The target is a phage protein from Betaproteobacteria.

Target sequence: MLITFHSKATAEVLMRTSDAAPLLQLIGKLDSDHIPEQGVFTPEQLPAAIAALEAAIARQSAPADDEDHPDKEPVHPVDREVSLQQRAYPLLDMMRQSLAARASLTWSVSRGW

Starting minibinder sequence: MMMRLRRLERELARGIPGGRVRFRLDPDYLWIYILAPRRGRQIVVLPFAPSERRFLNEVEEIVDDVIHLLN

Predicted starting complex, target first:
């Protein structure tokens, strides 16, 4: 199932609903696990949405106070999940461009098979 | 991996008559750029999966979904 993000400032961006749902939840657009079939960020809402994603990325991206710890619990490269920064970047970039253009950012969910 | 992605790129291009499709890889993503005749520019973004096999299966599913969506 795909979600399409639209803004006059950018190309349309498509991602899986499973990739988008955690991001929309962090921003406060979801009350449940279900993404609404349509939604909007007005230009007035974009600054807060951008800040919410940036804050969440900063919290997850911050290393422990000191990364030169010799026996720090390793994160196995094979089992490493894609970081929040990586997952958020396509939407965050689109939000930044839309804010700069003072354009709304909208989305719609398509039914997959 | 590159041969299978090129096959999927061609499959997607065949599935969007009159359109153009380009796969681009960076360290973190597959970016799929589409110029569809009636839909305009589309960008599909897919983060890499933990294994190549899982990732390629996800790309195949995305290709099928996008063909359905854009036609």
């Amino acid at each position: 199932m795909l979600i399409t993000f639209h803004s006059k400032a950018t190309a349309e961006v498509l991602m899986r609903t499973s990739d988008a749902a955690p991001l929309l939840q962090l921003i406060g657009k979801l009350d449940s696990d279900h993404i609404p079939e349509q939604g909007v960020f007005t230009p007035e809402q974009l600054p807060a949405a951008i800040a919410a994603l940036e804050a969440a990325i900063a919290r997850q991206s911050a290393p422990a106070d000191d990364e030169d710890h010799p026996d720090k619990e390793p994160v196995h490269p094979v089992d490493r999940e894609v970081s929040l920064q990586q997952r958020a970047y396509p939407l965050l970039d689109m939000m930044r461009q839309s804010l700069a253009a003072r354009a709304s950012l909208t989305w719609s969910v398509s039914r997959g098979w | 991996m590159m041969m299978r992605l090129r096959r999927l790129e061609r499959e997607l291009a065949r599935g969007i008559p009159g359109g153009r499709v380009r796969f681009r890889l960076d360290p973190d993503y597959l970016w799929i750029y589409i110029l569809a005749p009636r839909r305009g520019r589309q960008i599909v973004v897919l983060p890499f999966a933990p294994s190549e096999r899982r990732f390629l299966n996800e790309v195949e599913e995305i290709v099928d979904d996008v063909i359905h969506l854009l036609n």

All structures and binding effects described here come from computational prediction rather than measurement.

## Design 1: L46K and F48I

Together, the binder edits L46K and F48I are predicted to be neutral. L46, on the binder's third strand, rests against target R16. Lysine keeps that contact and adds a salt bridge to target D19, but it also puts a positive charge beside the arginine, so gain and cost may cancel. Loop position 48 only grazes target V82 with either side chain. The starting design remains the parent sequence, on which the next edit is made.

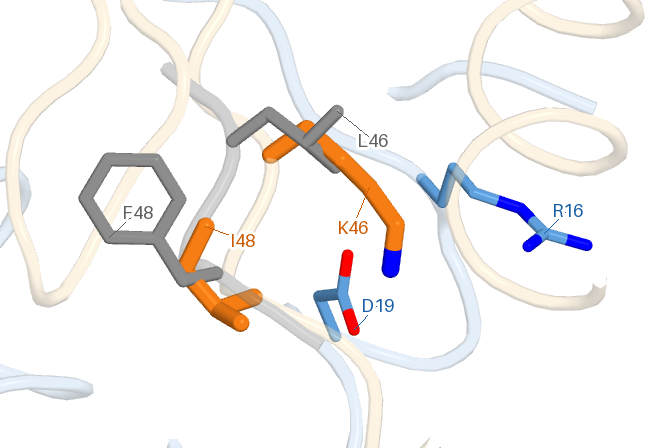
L46K and F48I, with old side chains in gray, new ones in orange, and target R16 and D19 in blue. Only one of the repeated predictions is pictured each time, with dashes for its possible hydrogen bonds; the text goes by what most predictions agree on, which may be fewer bonds.

## Design 2: L46G

The predicted effect of L46G is negative. Glycine removes the side chain that lay against target R16 and tends to destabilize strands. Either could matter, but the binder cannot be placed reliably on the target, so its new contacts are unknown. Leucine stays.

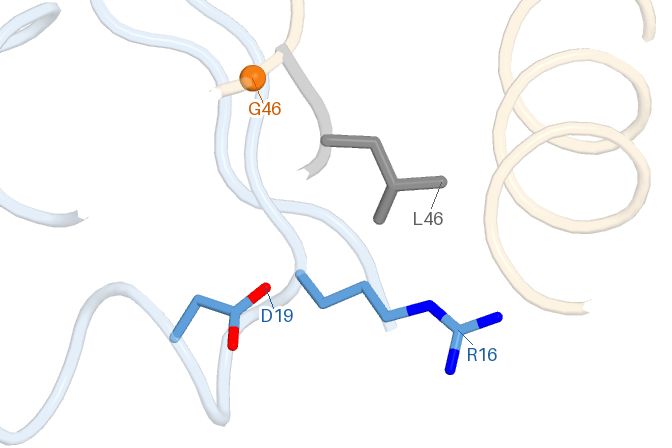
L46G, with target R16 and D19.

## Design 3: R41G and P50I

A design with R41G and P50I underperforms the parent sequence in silico. Binder R41 touches target A11 and forms a backbone hydrogen bond with target E12, while P50, in a binder loop, just brushes target V78. Glycine might loosen the strand pairing, but the modelled complex is too uncertain to show this, and neither edit can be blamed alone. Both are dropped.

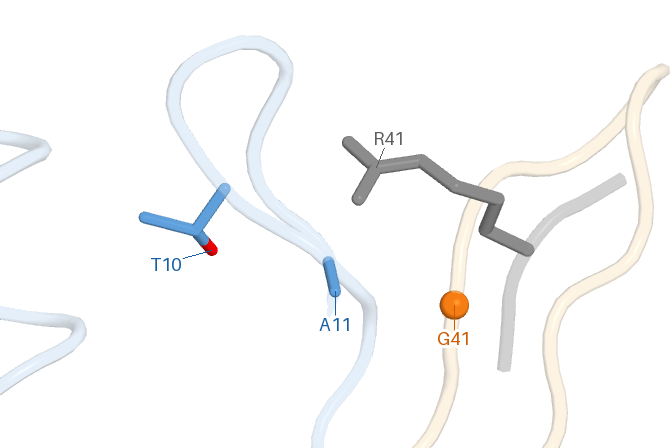
R41G, with target T10 and A11.

## Design 4: Y29F

Y29F is predicted to be beneficial. On the binder's second strand, tyrosine hydrogen-bonds to the backbone of target Q86 and R87 and leans on Q86 and P90. Phenylalanine, lacking the hydroxyl, keeps only the packing with Q86, while binder I62 gains contact with target L2. One possible reading is that the hydrogen bonds did not repay the cost of taking the hydroxyl out of water. Y29F joins the parent sequence.

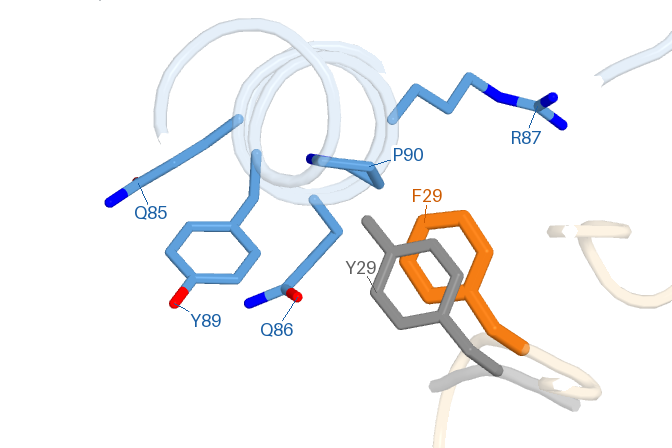
Y29F, with target Q85, Q86, R87, Y89 and P90.

## Design 5: D28Y

With D28Y, the design is expected to be a much stronger binder. Aspartate in this binder loop contacts only target Q86, whereas tyrosine also reaches target V82. A broad aromatic ring plausibly covers that partly nonpolar surface better than a short, charged side chain that prefers water. The edit is carried forward.

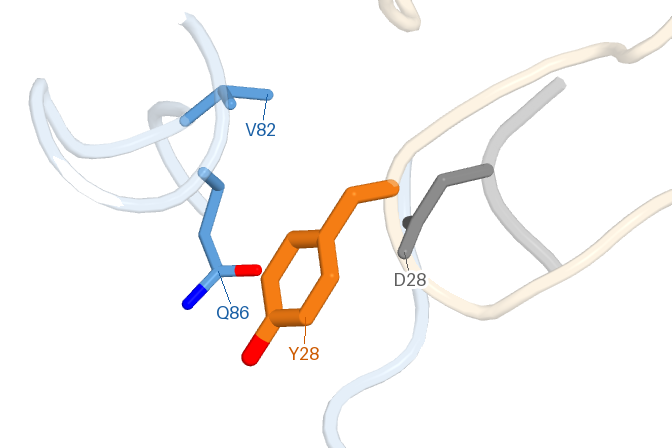
D28Y, with target V82 and Q86.

## Design 6: L46S

L46S is predicted to be deleterious. Serine gives up leucine's contact with target R16 and finds no lasting replacement. Packing is also lost between binder Q42 and target E12, and between binder I62 and target L2. A new salt bridge from binder E61 to target R16 apparently cannot compensate. Like glycine, serine seems too small to lie along the arginine, and it is not kept.

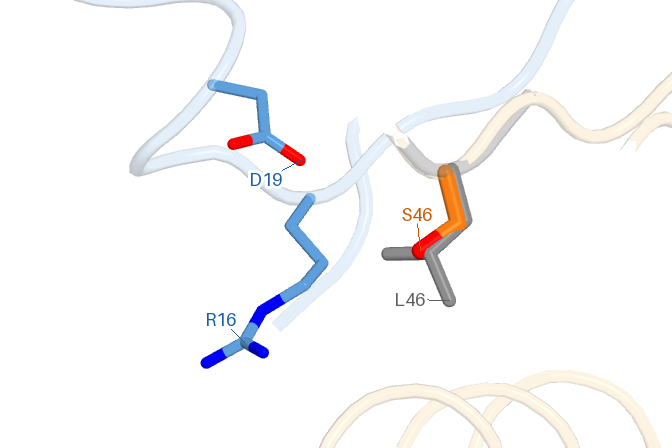
L46S, with target R16 and D19.

## Design 7: P27E

P27E is predicted to be tolerated, with no clear gain. Neither proline nor glutamate holds a consistent contact with the target from this binder loop, which may be why such different residues fare alike. The parent sequence is unchanged.

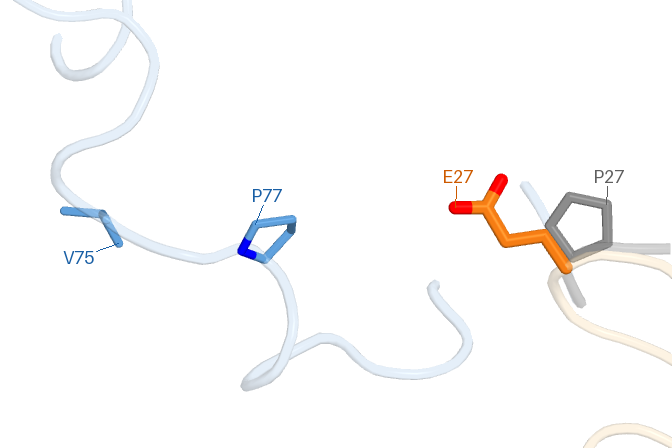
P27E, with target V75 and P77.

## Design 8: D26K and I43W

Combining D26K with I43W has a negative predicted effect. Binder position 26 has no settled target contact before or after. Position 43 keeps its backbone hydrogen bonds to target E12 and L14, but its side chain trades target A11 for V13 and P90. Tryptophan may be too bulky beside the paired strands, though the charge reversal at 26 could also contribute. Neither edit is retained.

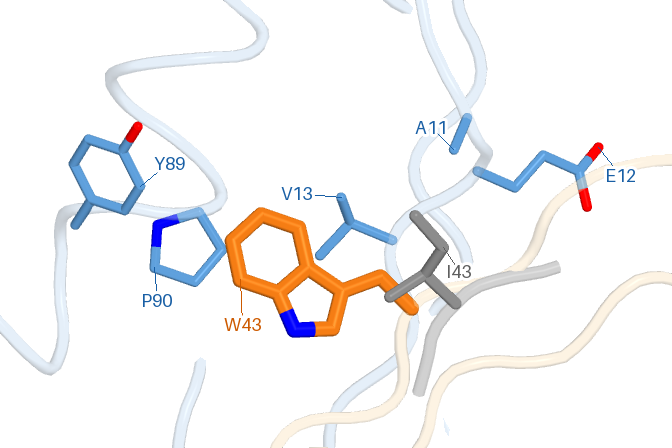
I43W, with target A11, E12, V13, Y89 and P90.

## Design 9: L46W

L46W is predicted to be severely damaging. Tryptophan still meets target R16, as leucine did, but binder D65 on the second helix loses contact with target L2. The large ring may nudge that helix out of place. Taken together, the variants suggest that position 46 needs a fairly long, flexible side chain without much bulk. The parent sequence keeps leucine.

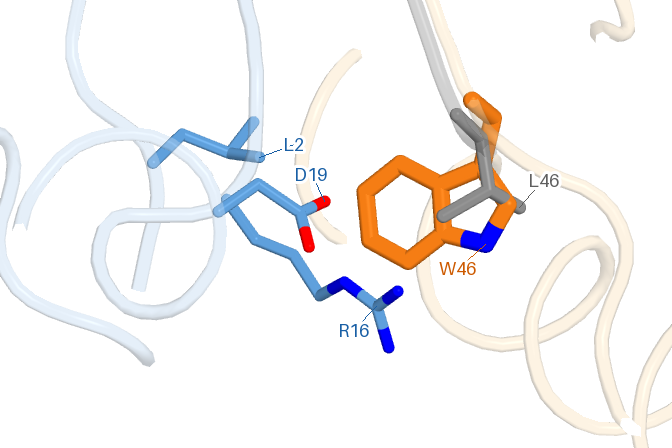
L46W, with target L2, R16 and D19.

## Design 10: I62V

The predicted effect of I62V is neutral. On the binder's second helix, isoleucine touches target L2, while the smaller valine touches target R16 instead. The swap may be roughly even, although a salt bridge between binder R39 and target E12 also disappears. The edit is not adopted.

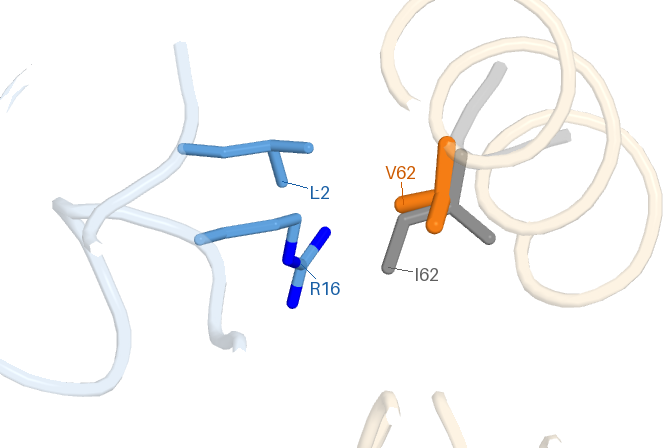
I62V, with target L2 and R16.

## Design 11: V44I

V44I underperforms in silico by a wide margin. Both side chains sit against target L14, but with isoleucine, binder R39 loses its salt bridge to target E12 and binder I62 parts from target L2. Design 10 sheds those same contacts without penalty, so they are an incomplete explanation. Perhaps the fit at position 44 is too tight for even one extra carbon. Valine stays.

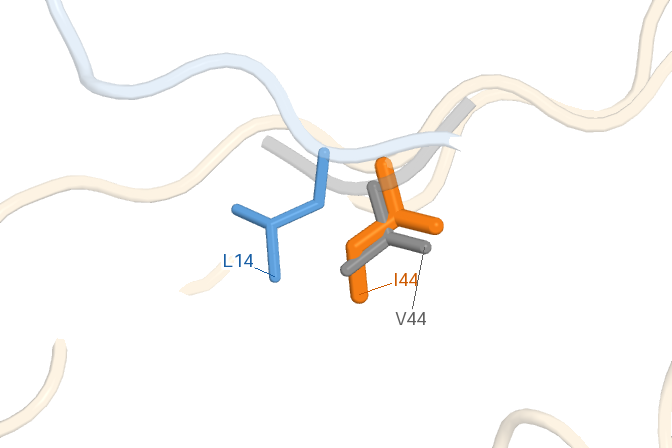
V44I, with target L14.

## Design 12: I43L and V44I

The pair I43L and V44I is expected to give a far weaker binder. Leucine at 43 preserves the backbone bonds to target E12 and L14 but loses the packing against target A11, and isoleucine at 44 now hardly reaches L14. Since V44I alone carries a large predicted penalty, it could account for this result, leaving the effect of I43L unclear. Both edits are discarded.

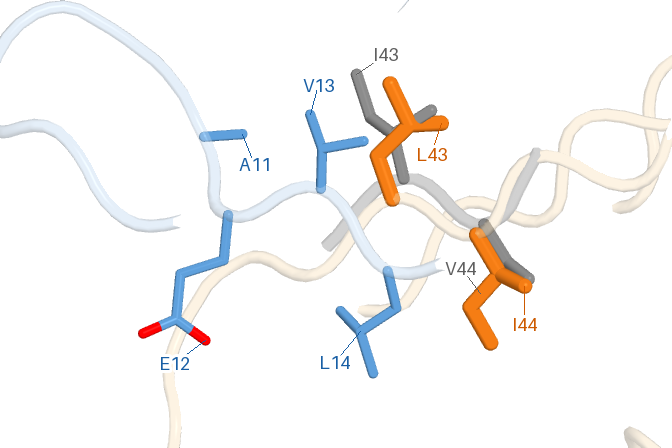
I43L and V44I, with target A11, E12, V13 and L14.

## Design 13: R39P

R39P is predicted to be damaging. Arginine in this binder loop forms a salt bridge with target E12, which the uncharged proline only skims. Binder Y28 picks up a contact with target R80, but the lost charge pairing, or a stiffer loop, probably outweighs it. The parent sequence retains arginine.

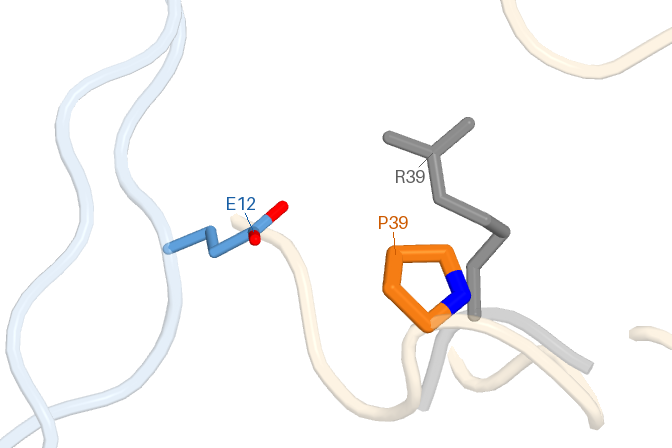
R39P, with target E12.

## Design 14: F48R

F48R outperforms the parent sequence in silico. Old and new side chains alike make only glancing contact with target V82, so the contacts do not explain the gain. Arginine may simply suit a loop position with little to pack against better than a hydrophobic residue does. F48R is carried forward.

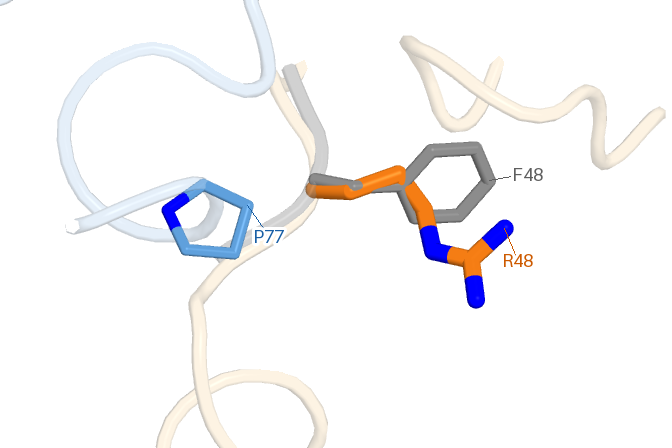
F48R, with target P77.

## Design 15: E58D

E58D is predicted to be neutral. Aspartate is shorter than glutamate but maintains the salt bridge from the binder's second helix to target R16, suggesting that either acid has enough reach. Binder Y28 loses its contact with target V82 at no evident cost, so that contact may not be the whole reason for the predicted benefit of D28Y. Glutamate stays.

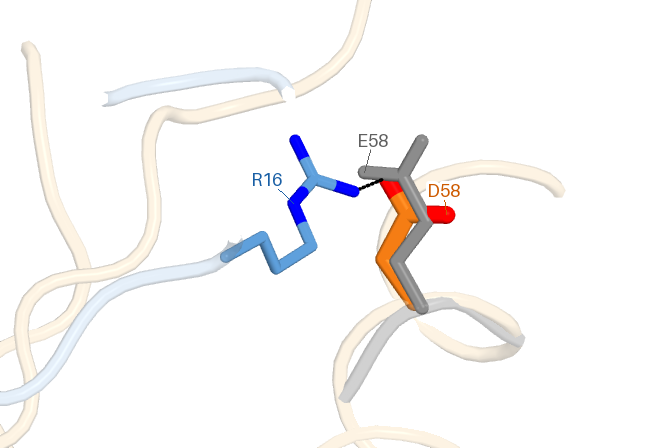
E58D, with target R16.

## Design 16: G19A and V45P

G19A and V45P together are predicted to be advantageous. Binder position 19 lies in a loop and has no persistent target contact either way. At 45, valine forms a backbone hydrogen bond with target L14 and touches target P90. Proline, which has no amide hydrogen, loses that bond but nestles against target V13, M15 and P90. Elsewhere, binder I62 gains contact with target R16, and binder L69 with target L2.

Broader nonpolar packing may more than repay the lost bond, though alanine could also help by steadying its loop, and the two effects cannot be separated. Both edits are kept.

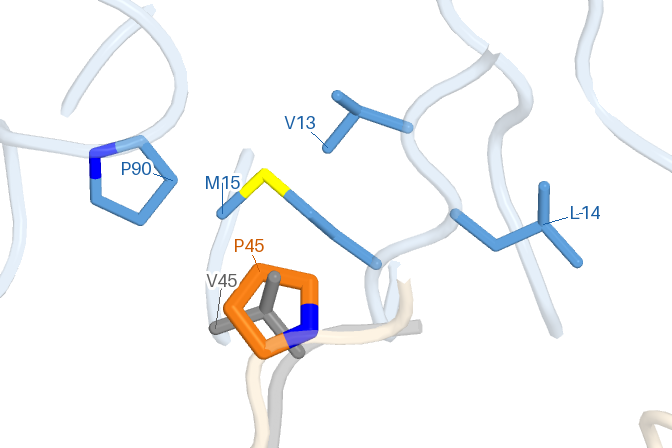
V45P, with target V13, L14, M15 and P90.

## What the target wants

Design 16 is the best overall. It carries G19A, D28Y, Y29F, V45P and F48R, has a confidently modelled interface, and far outperforms the starting design in silico.

Final sequence: MMMRLRRLERELARGIPGARVRFRLDPYFLWIYILAPRRGRQIVPLPRAPSERRFLNEVEEIVDDVIHLLN

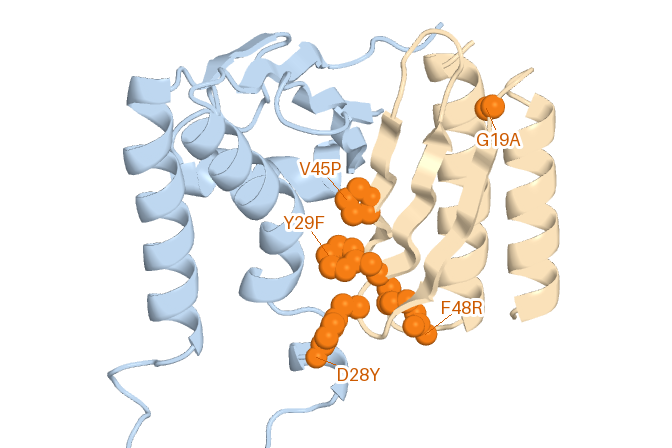
The whole final complex, with the target in pale blue, the binder in pale orange, and side chains that differ from the start as orange spheres.

The predictions favor a binder whose third strand pairs with the target, using the backbone of R41 and I43 to hydrogen-bond to target E12 and L14. Side-chain size appears to matter along this strand. The preferred arrangement has isoleucine at 43 against target A11, a compact valine at 44 against target L14, and leucine at 46 along target R16. Proline at 45, seen only alongside G19A, fits the nonpolar patch of target V13, M15 and P90.

Around that strand, the favored design sets aromatic rings at binder positions 28, 29 and 31 over target Q86, Y89 and P90. It matches charges, with arginine at 39 facing target E12 and an acid at 58 facing target R16. Nonpolar I62 and L69 on the binder's helix cover target L2, and arginine is preferred to phenylalanine at the peripheral position 48.

The predictions argue against isoleucine at binder position 44, very small or very bulky residues at 46, and proline at 39. Glycine at 41 and tryptophan or leucine at 43 also call for caution, although each appears only in combination with another edit.